# Mutating a minibinder against the kinase StkP

The target is the serine/threonine-protein kinase StkP from Planctomycetota.

Target sequence: MQPSTLPRSEISNSAKTNSAKTNAAKAVRVGSRLGKYRLDRRIGRGGFADVYAATDTLLSIKVALKIPNMRWVTDDLISEFRREAKLTMSLEHPGILPIRDASFIDGNFVIVSPLATRTLDERIKKRMSFETAFEFTAELLDATAHAHSRGVIHCDIKPENVLLFRDPDTNTDTLRLTDFGIAKAAQKTISGSGTGTLGYMAPEQAMGKPSKRSDVFSIGLIAYRMLSSHWPEYPFEWPFPGSAAIRKRVHPSVIAIIQKSVAIKPRERFADAEKMAQAWEKSRLKAFRFARRDRN

Starting binder sequence: SREEYLIYFTYALAMFKSQMIALGELLDEIKSQGKMSKDDREELEKILKNLGTLARWIKETYDKYINTPGPVSAEAMEELKKQ

The two are predicted to dock like this:
């Protein structure tokens, strides 16, 4: 009965020539306008929000709009999205997707961000060189280390939450981590959402005990998948599938870093993404030499 | 090790319980609406797929646990009891 949150003053102050605006909750769909934004296509659907590719018609630029699903919106859900936006804005870093704006438009809460070229999930399904996988992992660690230094735990690092942007000057992809949330174990939504996050979640997260070491675990799984083209499967027993093949291309020090990052016991992992990043960078020169020895 | 399999078994149980709670909440929402939307059906299908996957993981880790000799810590056993 009351799905709309439109301020009455916005409607009542206008001329009474457009009664359709006052009588209906603003539907959000492809092809419609939401303030200055034209919704071009839906590029994502989450449990509580949809993401649209859109055009800012004033600036003639493409953007992404994240819009909570207002049919089931409560004050609590809006508060969670507002909190996510504030948290993300406090994390200024080249590897973290910035929020350009967050506002109510026609009764909808809208988060505006740059539009990515694709996700790592799409990219990881294609052939990837050792050098690309190493650099993507380094970028992800750097972004996550920045969050960890500010006491923020992501809790949902997976390829779908890693966005790729093409740098036109270098014609290379760069990574931006998105979808920073409240610690998932503290949120009812993890328990009740039914989302398919089974493949990247650290064991202690499912038991309500997430930490920075949980993010380390998820990054380790992603790094292994990028380097091996194999998906580690539960119960994540080392060695993972493809281990014989990656030993031919990947230096033992890199393999050891991944093995430590995915230890089942959190205390046996790196303490945070910064510690893992330090080890990763220490291995860089020998890892690159090792990877090139058979190609040259 | 036997302890690692017990930990994995406990973890899979916790996830299964979480998905069952999600299922119950979704069904309550559908009942209150009097219909099932396309979004509701998609969420239901994801939950059911997850439950099937988790049932397999529970059985696999349980089988490995009972067939692997060795000690388990009191801590790991306490975590299982909480589930």
């Amino acid at each position: 009965m009351q799905p709309s949150t439109l301020p009455r003053s916005e409607i009542s102050n206008s001329a009474k020539t457009n009664s359709a605006k006052t009588n209906a909750a603003k539907a959000v769909r492809v092809g419609s306008r939401l303030g200055k934004y034209r919704l071009d296509r839906r590029i994502g659907r989450g449990g509580f929000a949809d993401v649209y590719a859109a055009t800012d018609t004033l600036l003639s630029i493409k953007v992404a709009l994240k819009i909570p699903n207002m049919r089931w919106v409560t004050d609590d859900l809006i508060s969670e999205f507002r909190r996510e936006a504030k948290l993300t804005m406090s994390l200024e870093h080249p590897g973290i997707l910035p929020i350009r704006d967050a506002s109510f438009i026609d009764g909808n809460f809208v988060i505006v961000s740059p539009l990515a070229t694709r996700t790592l999930d799409e990219r990881i399904k294609k052939r990837m060189s050792f050098e690309t996988a190493f650099e993507f992992t380094a970028e992800l660690l750097d972004a996550t280390a920045h969050a960890h230094s500010r006491g923020v735990i992501h809790c949902d690092i997976k390829p779908e939450n890693v966005l790729l942007f093409r740098d036109p000057d270098t014609n290379t992809d760069t990574l931006r981590l998105t979808d920073f949330g409240i610690a998932k174990a503290a949120q009812k939504t993890i328990s009740g959402s039914g989302t398919g996050t089974l493949g990247y979640m650290a064991p202690e997260q499912a038991m309500g005990k997430p930490s920075k070491r949980s993010d380390v675990f998820s990054i380790g799984l992603i790094a292994y998948r990028m380097l091996s083209s194999h998906w580690p499967e539960y119960p994540f027993e080392w060695p993972f599938p493809g281990s014989a093949a990656i030993r031919k291309r990947v230096h033992p020090s890199v393999i050891a870093i991944i093995q430590k990052s995915v230890a089942i016991k959190p205390r046996e992992r790196f303490a945070d993404a910064e510690k893992m990043a330090q080890a990763w960078e220490k291995s860089r020169l020998k890892a690159f030499r090792f990877a090139r020895r058979d190609r040259n | 090790s036997r302890e690692e399999y017990l930990i994995y078994f406990t973890y899979a149980l916790a996830m299964f319980k979480s998905q069952m709670i999600a299922l119950g909440e979704l069904l309550d929402e559908i009942k209150s609406q009097g219909k099932m939307s396309k979004d509701d059906r998609e969420e239901l299908e994801k939950i059911l797929k997850n439950l099937g996957t988790l049932a397999r993981w529970i059985k696999e880790t349980y089988d490995k646990y009972i067939n692997t000799p060795g000690p388990v810590s009191a801590e790991a056993m306490e975590e299982l009891k909480k589930q």

All structures and binding effects described here are computed predictions, not measurements.

## A binder loop and helix 2

The first trial makes K35R, at a binder loop lysine with no lasting hold on the target. With K35R in place, predicted binding stays level. The arginine finds no partner either, and the starting sequence remains the working design.

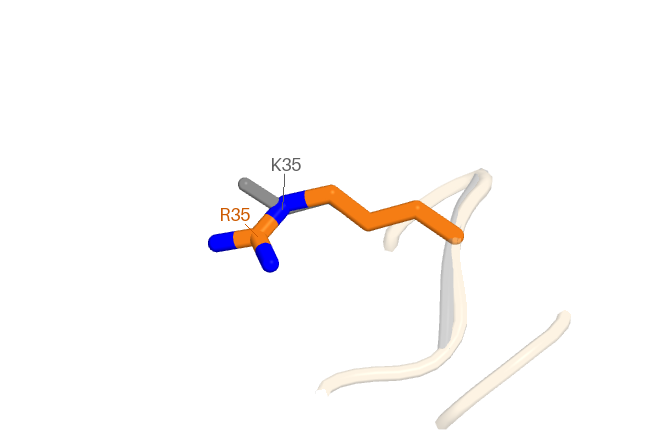
K35R, with the old binder overlaid on the new pose, the old side chain gray and the new one orange; target residues, blue in other close-ups, are too distant to draw. Dashes in these pictures mark polar contacts in a single prediction; a bond that most other predictions lack is treated as absent in the text.

Next, K64Y replaces a helix 2 lysine that forms a salt bridge with target E237. With this mutation, modelled binding weakens sharply. The variant cannot be placed reliably on the target, so the lost charge pair is only a plausible cause. K64 stays.

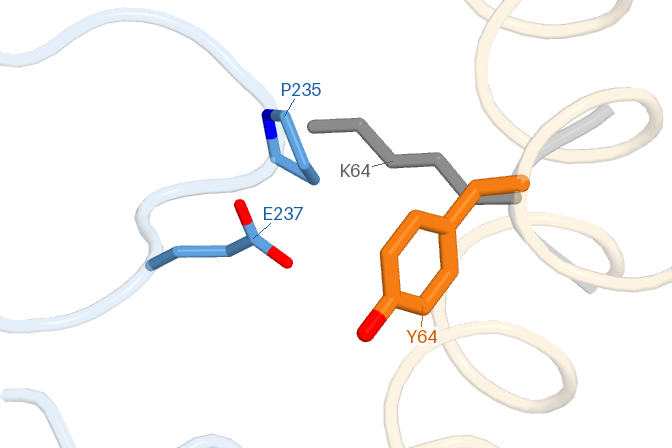
K64Y, overlaid on the earlier design's pose, with target P235 and E237.

## Around the target's R45 and G194

E43D shortens a helix 2 glutamate that makes no consistent target contact. Against the working design, this variant wins on predicted affinity. D43 forms a salt bridge with target R45 and rests against target T195, which binder K46 now also touches. The shorter side chain probably holds its charge in a better place. E43D is carried forward.

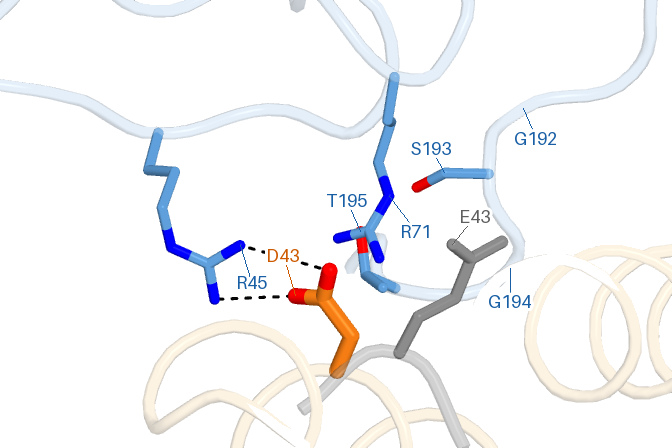
E43D with target R45, R71 and G192 through T195.

A22Y enlarges a helix 1 alanine that grazes target G192, S193 and G194. The computed verdict is an equivalent binder. The tyrosine lies against target G194, but binder Q19 and I47 lose their packing there, suggesting an even trade. A22 stays.

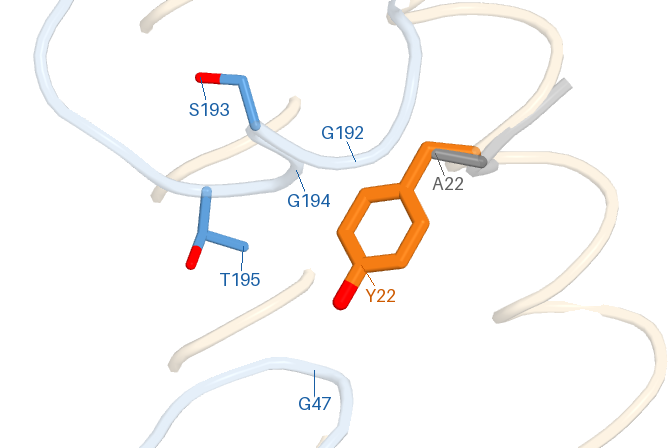
A22Y with target G47 and G192 through T195.

E42N neutralizes a helix 2 glutamate that pairs with target R45. Once it is in the sequence, expected affinity is essentially unchanged. N42 has no regular partner, but binder D39 and D43 may be enough to satisfy that arginine. The working design keeps E42.

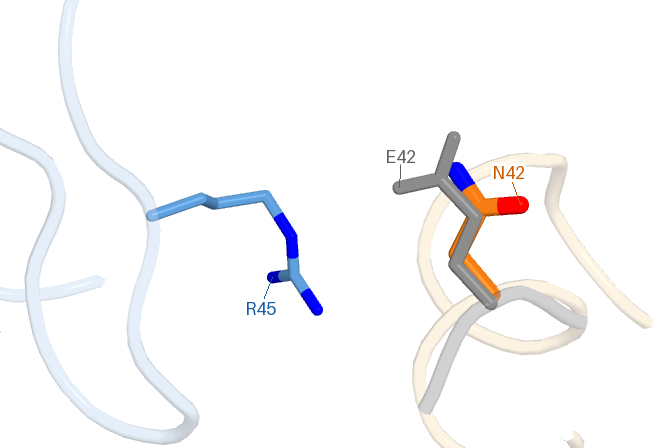
E42N with target R45.

D39Q removes another helix 2 acid, one that bridges target R42 and R45. With D39Q in place, predicted binding falls. Glutamine still touches R45 and hydrogen-bonds to it, but both salt bridges go, as does the one from binder D43. Charge seems to matter more here than at position 42, and D39 is retained.

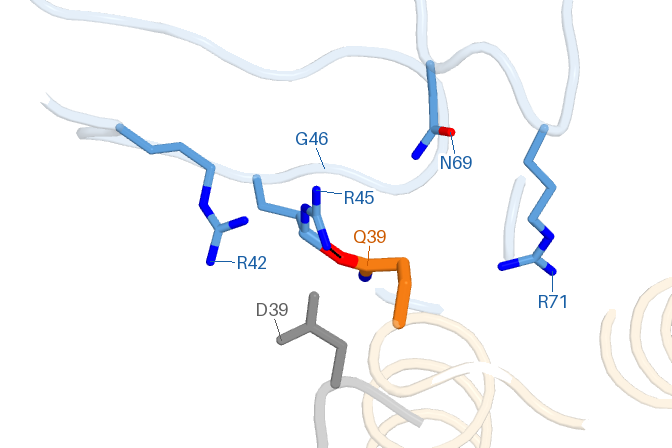
D39Q with target R42, R45 and R71.

## Helix 1 and the target's P235 and I264

Y8Q replaces a binder tyrosine that sits among target P203, Y234, P235, F236 and I264 and hydrogen-bonds to the P235 backbone. With Y8Q, modelled binding improves. Glutamine keeps all of that packing except P203 and bonds to the F236 backbone instead. Binder E3 now meets target K265, and binder Y5 meets target P235, so the slimmer residue may let the helix settle closer. Y8Q joins the working design.

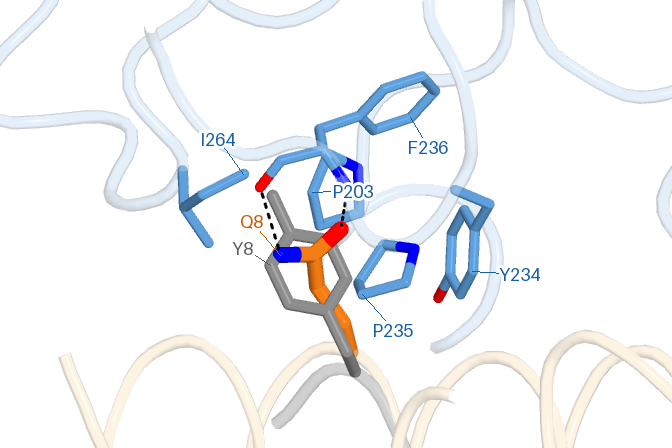
Y8Q with target P203, Y234, P235, F236 and I264.

E4M changes a binder glutamate that leans on target I264, close to the like charge of target E268. Against the working design, the variant loses heavily on predicted affinity. Methionine touches target I264 and K265, but binder E3, Y5 and I7 lose their packing against K265, P235 and I264, respectively. Disturbing these neighbours apparently outweighs any relief from repulsion. E4 stays.

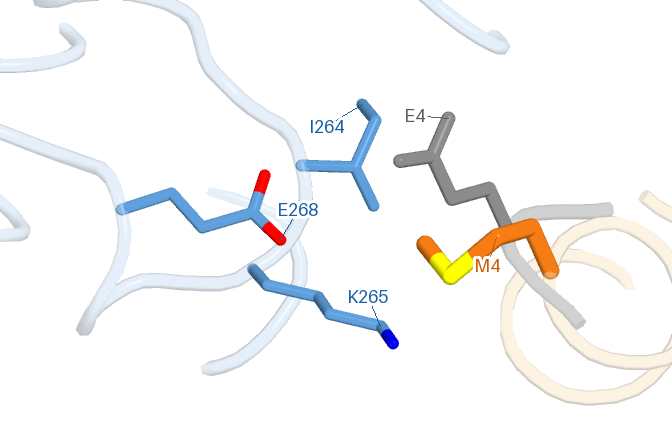
E4M with target I264, K265 and E268.

Y5R replaces a binder tyrosine that lies against target P235 and E237 and hydrogen-bonds to the latter. The computed verdict is a severely impaired binder. Despite its opposite charge, arginine hardly engages E237, and binder Q8 loses its hold on target F236. The ring probably provides a fit that a flexible, charged chain cannot. Y5 is kept.

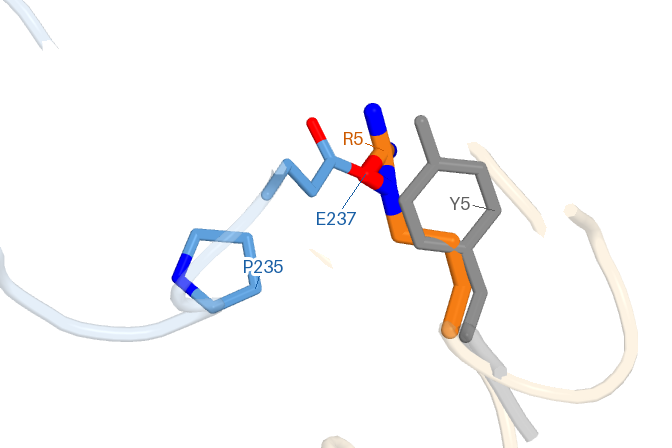
Y5R with target P235 and E237.

I7L reshapes a binder side chain resting on target I264. Once it is in the sequence, expected affinity is about the same. Leucine reaches both I264 and K265. Further along, binder R56 and W57 gain contacts with target E233, while binder Q8 and A12 lose some with target Y234. These shifts may cancel, and I7 remains.

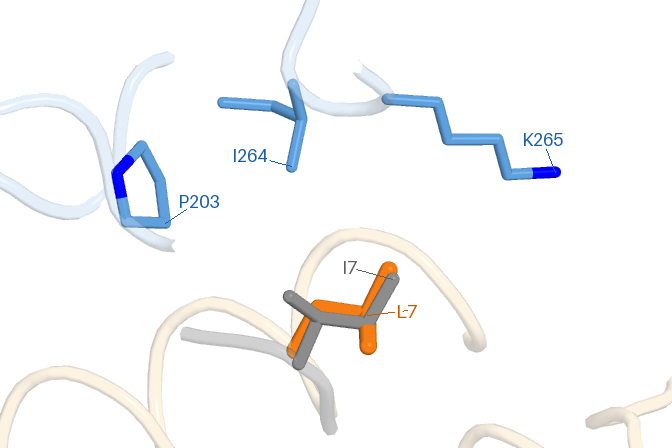
I7L with target P203, I264 and K265.

E4I returns to the binder glutamate beside target I264 and E268. With E4I in place, predicted binding falls steeply. Isoleucine only skims target I264 and K265, and binder E3, Y5 and I7 lose the same packing as with methionine. Glutamate generally suits the first turn of a helix, so both hydrophobic replacements may unsettle this end of the binder. E4 again stays.

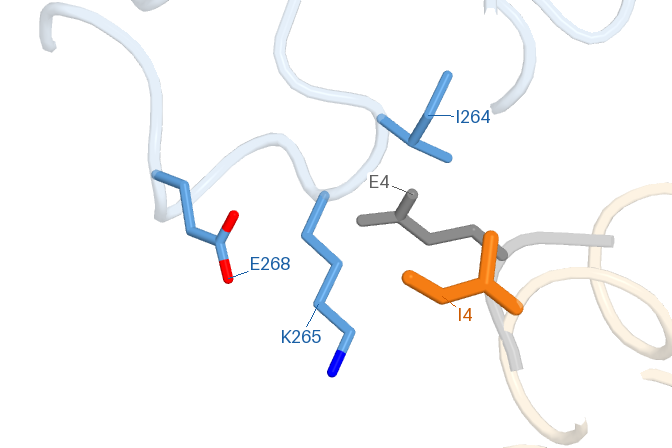
E4I with target I264, K265 and E268.

## Along the target's I190 to A206 stretch

D43R reverses the charge of the binder aspartate that pairs with target R45 and touches T195. With D43R, modelled binding weakens. Arginine rests against target W72 and T195, but it forfeits the salt bridge and approaches the positive target R71. This basic patch likely prefers an acid, and D43 is retained.

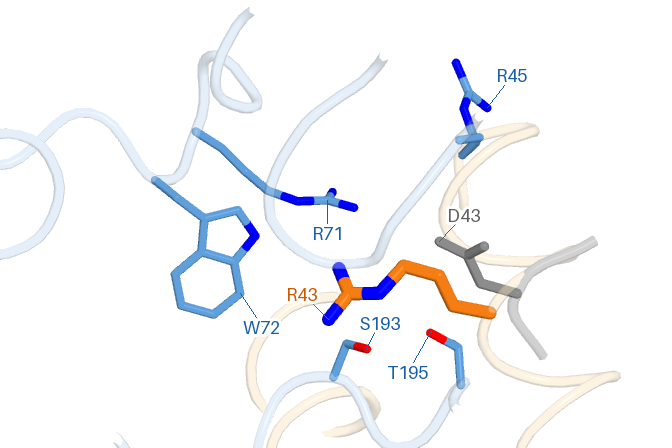
D43R with target R45, R71, W72 and T195.

M15L swaps a helix 1 methionine that contacts target I190. Against the working design, the variant ties on predicted affinity. Leucine contacts target A206 instead, so one hydrophobic contact seems to stand in for another. M15 stays.

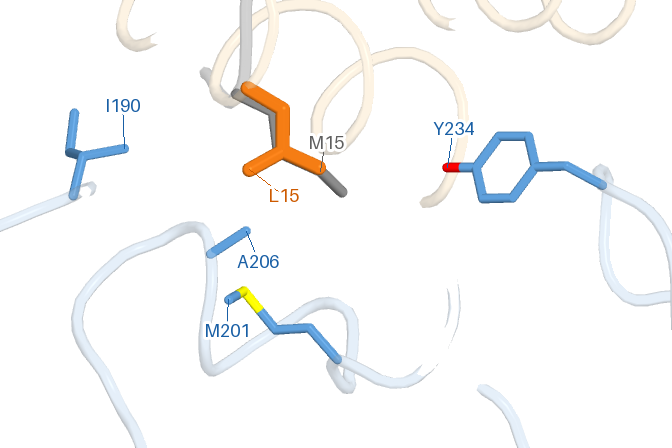
M15L with target I190, M201, A206 and Y234.

K46G removes a helix 2 side chain that touches target T195 and sits near the like charge of target R45. The computed verdict is an equivalent binder. Glycine only brushes target G194, and reduced repulsion may offset the lost packing. The mutation is not adopted.

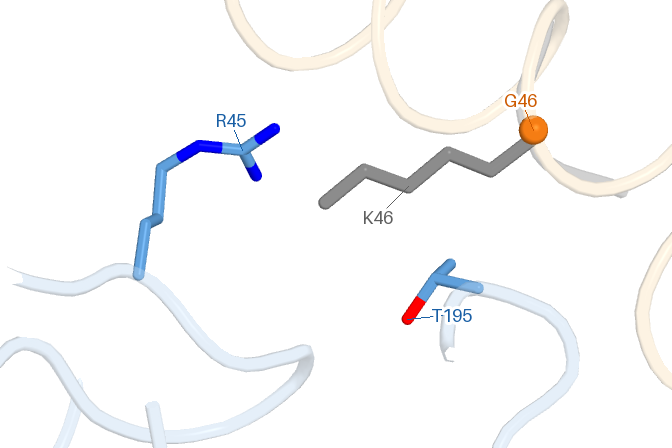
K46G with target R45 and T195.

## Around the target's Y234

E60K reverses the charge of a helix 2 glutamate that scarcely reaches target Y234. Once it is in the sequence, expected affinity is higher. K60 takes over from binder K64 in packing against target P235. Binder R56 gains a salt bridge with target E233, and binder I47 and W57 meet target T195 and G199, though some contacts with Y234 go. Lysine plausibly suits a target loop bearing the acidic E233 and E237. E60K is carried forward.

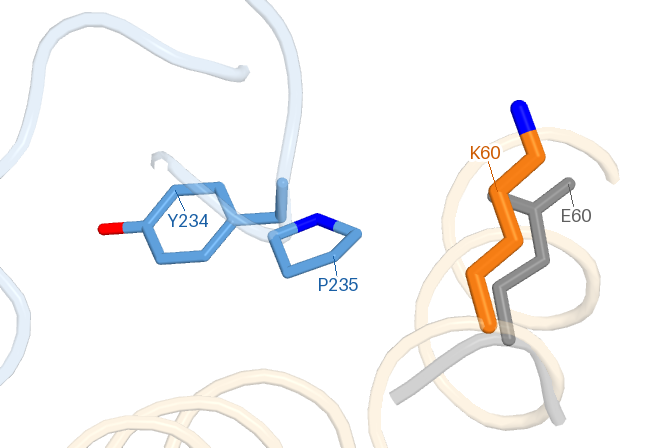
E60K with target Y234 and P235.

Y11A trims a helix 1 tyrosine that contacts target M201, P203, A206 and Y234. With Y11A in place, predicted binding rises. Alanine sits against target P203 and M207, while binder A14 reaches target M207 and binder M15 reaches target Y234. Binder E25 does lose its contacts with target S9. Removing the ring may let the middle of the helix seat more closely, so a residue with many contacts can still be worth shrinking. Y11A is kept.

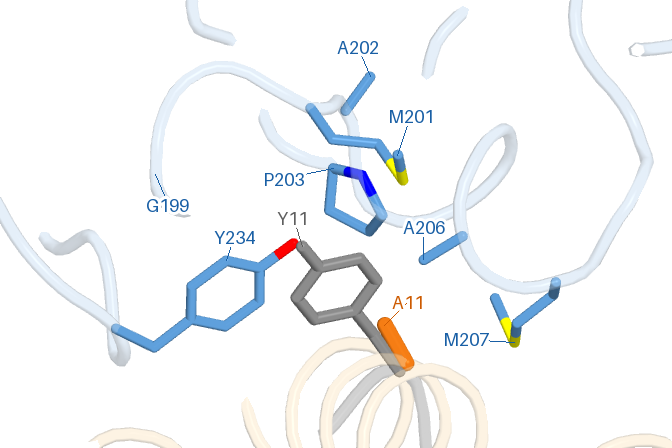
Y11A with target M201, P203, A206, M207 and Y234.

## The whole interface

The best design overall carries Y8Q/Y11A/E43D/E60K. Its predicted binding is far better than that of the starting binder, and its interface is modelled with confidence.

Final binder sequence: SREEYLIQFTAALAMFKSQMIALGELLDEIKSQGKMSKDDREDLEKILKNLGTLARWIKKTYDKYINTPGPVSAEAMEELKKQ

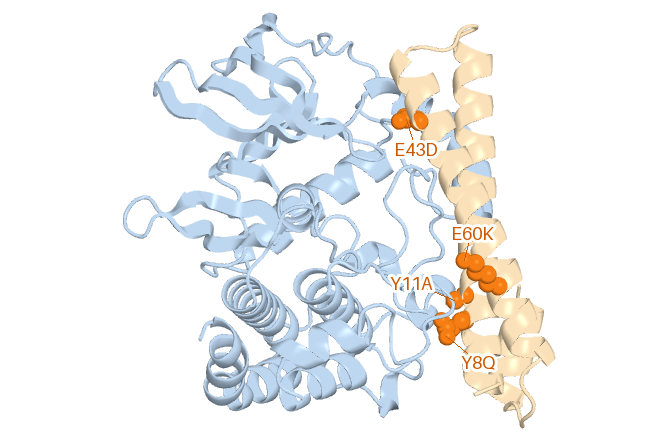
The final complex, with the target pale blue, the binder pale orange and the side chains of Y8Q/Y11A/E43D/E60K as orange spheres.

On binder helix 1, the predictions favor fit over bulk: glutamine at position 8 against the target's Y234 to F236 loop, and alanine at 11 against target P203 and M207. They strongly favor keeping glutamate at 4, beside target I264, and tyrosine at 5, against target P235 and E237. Positions 7 and 15 accept leucine.

On binder helix 2, they favor matching the target's charges: aspartates at 39 and 43 facing the arginines around target R45, and lysines at 60 and 64 near target P235 and E237. Between these ends, binder N50, T53, L54 and W57 gather around target L198, although no trial tests them.

The changes to avoid, by these predictions, are a hydrophobic residue at binder position 4, arginine at 5 or 43, and loss of the charge at 39 or 64.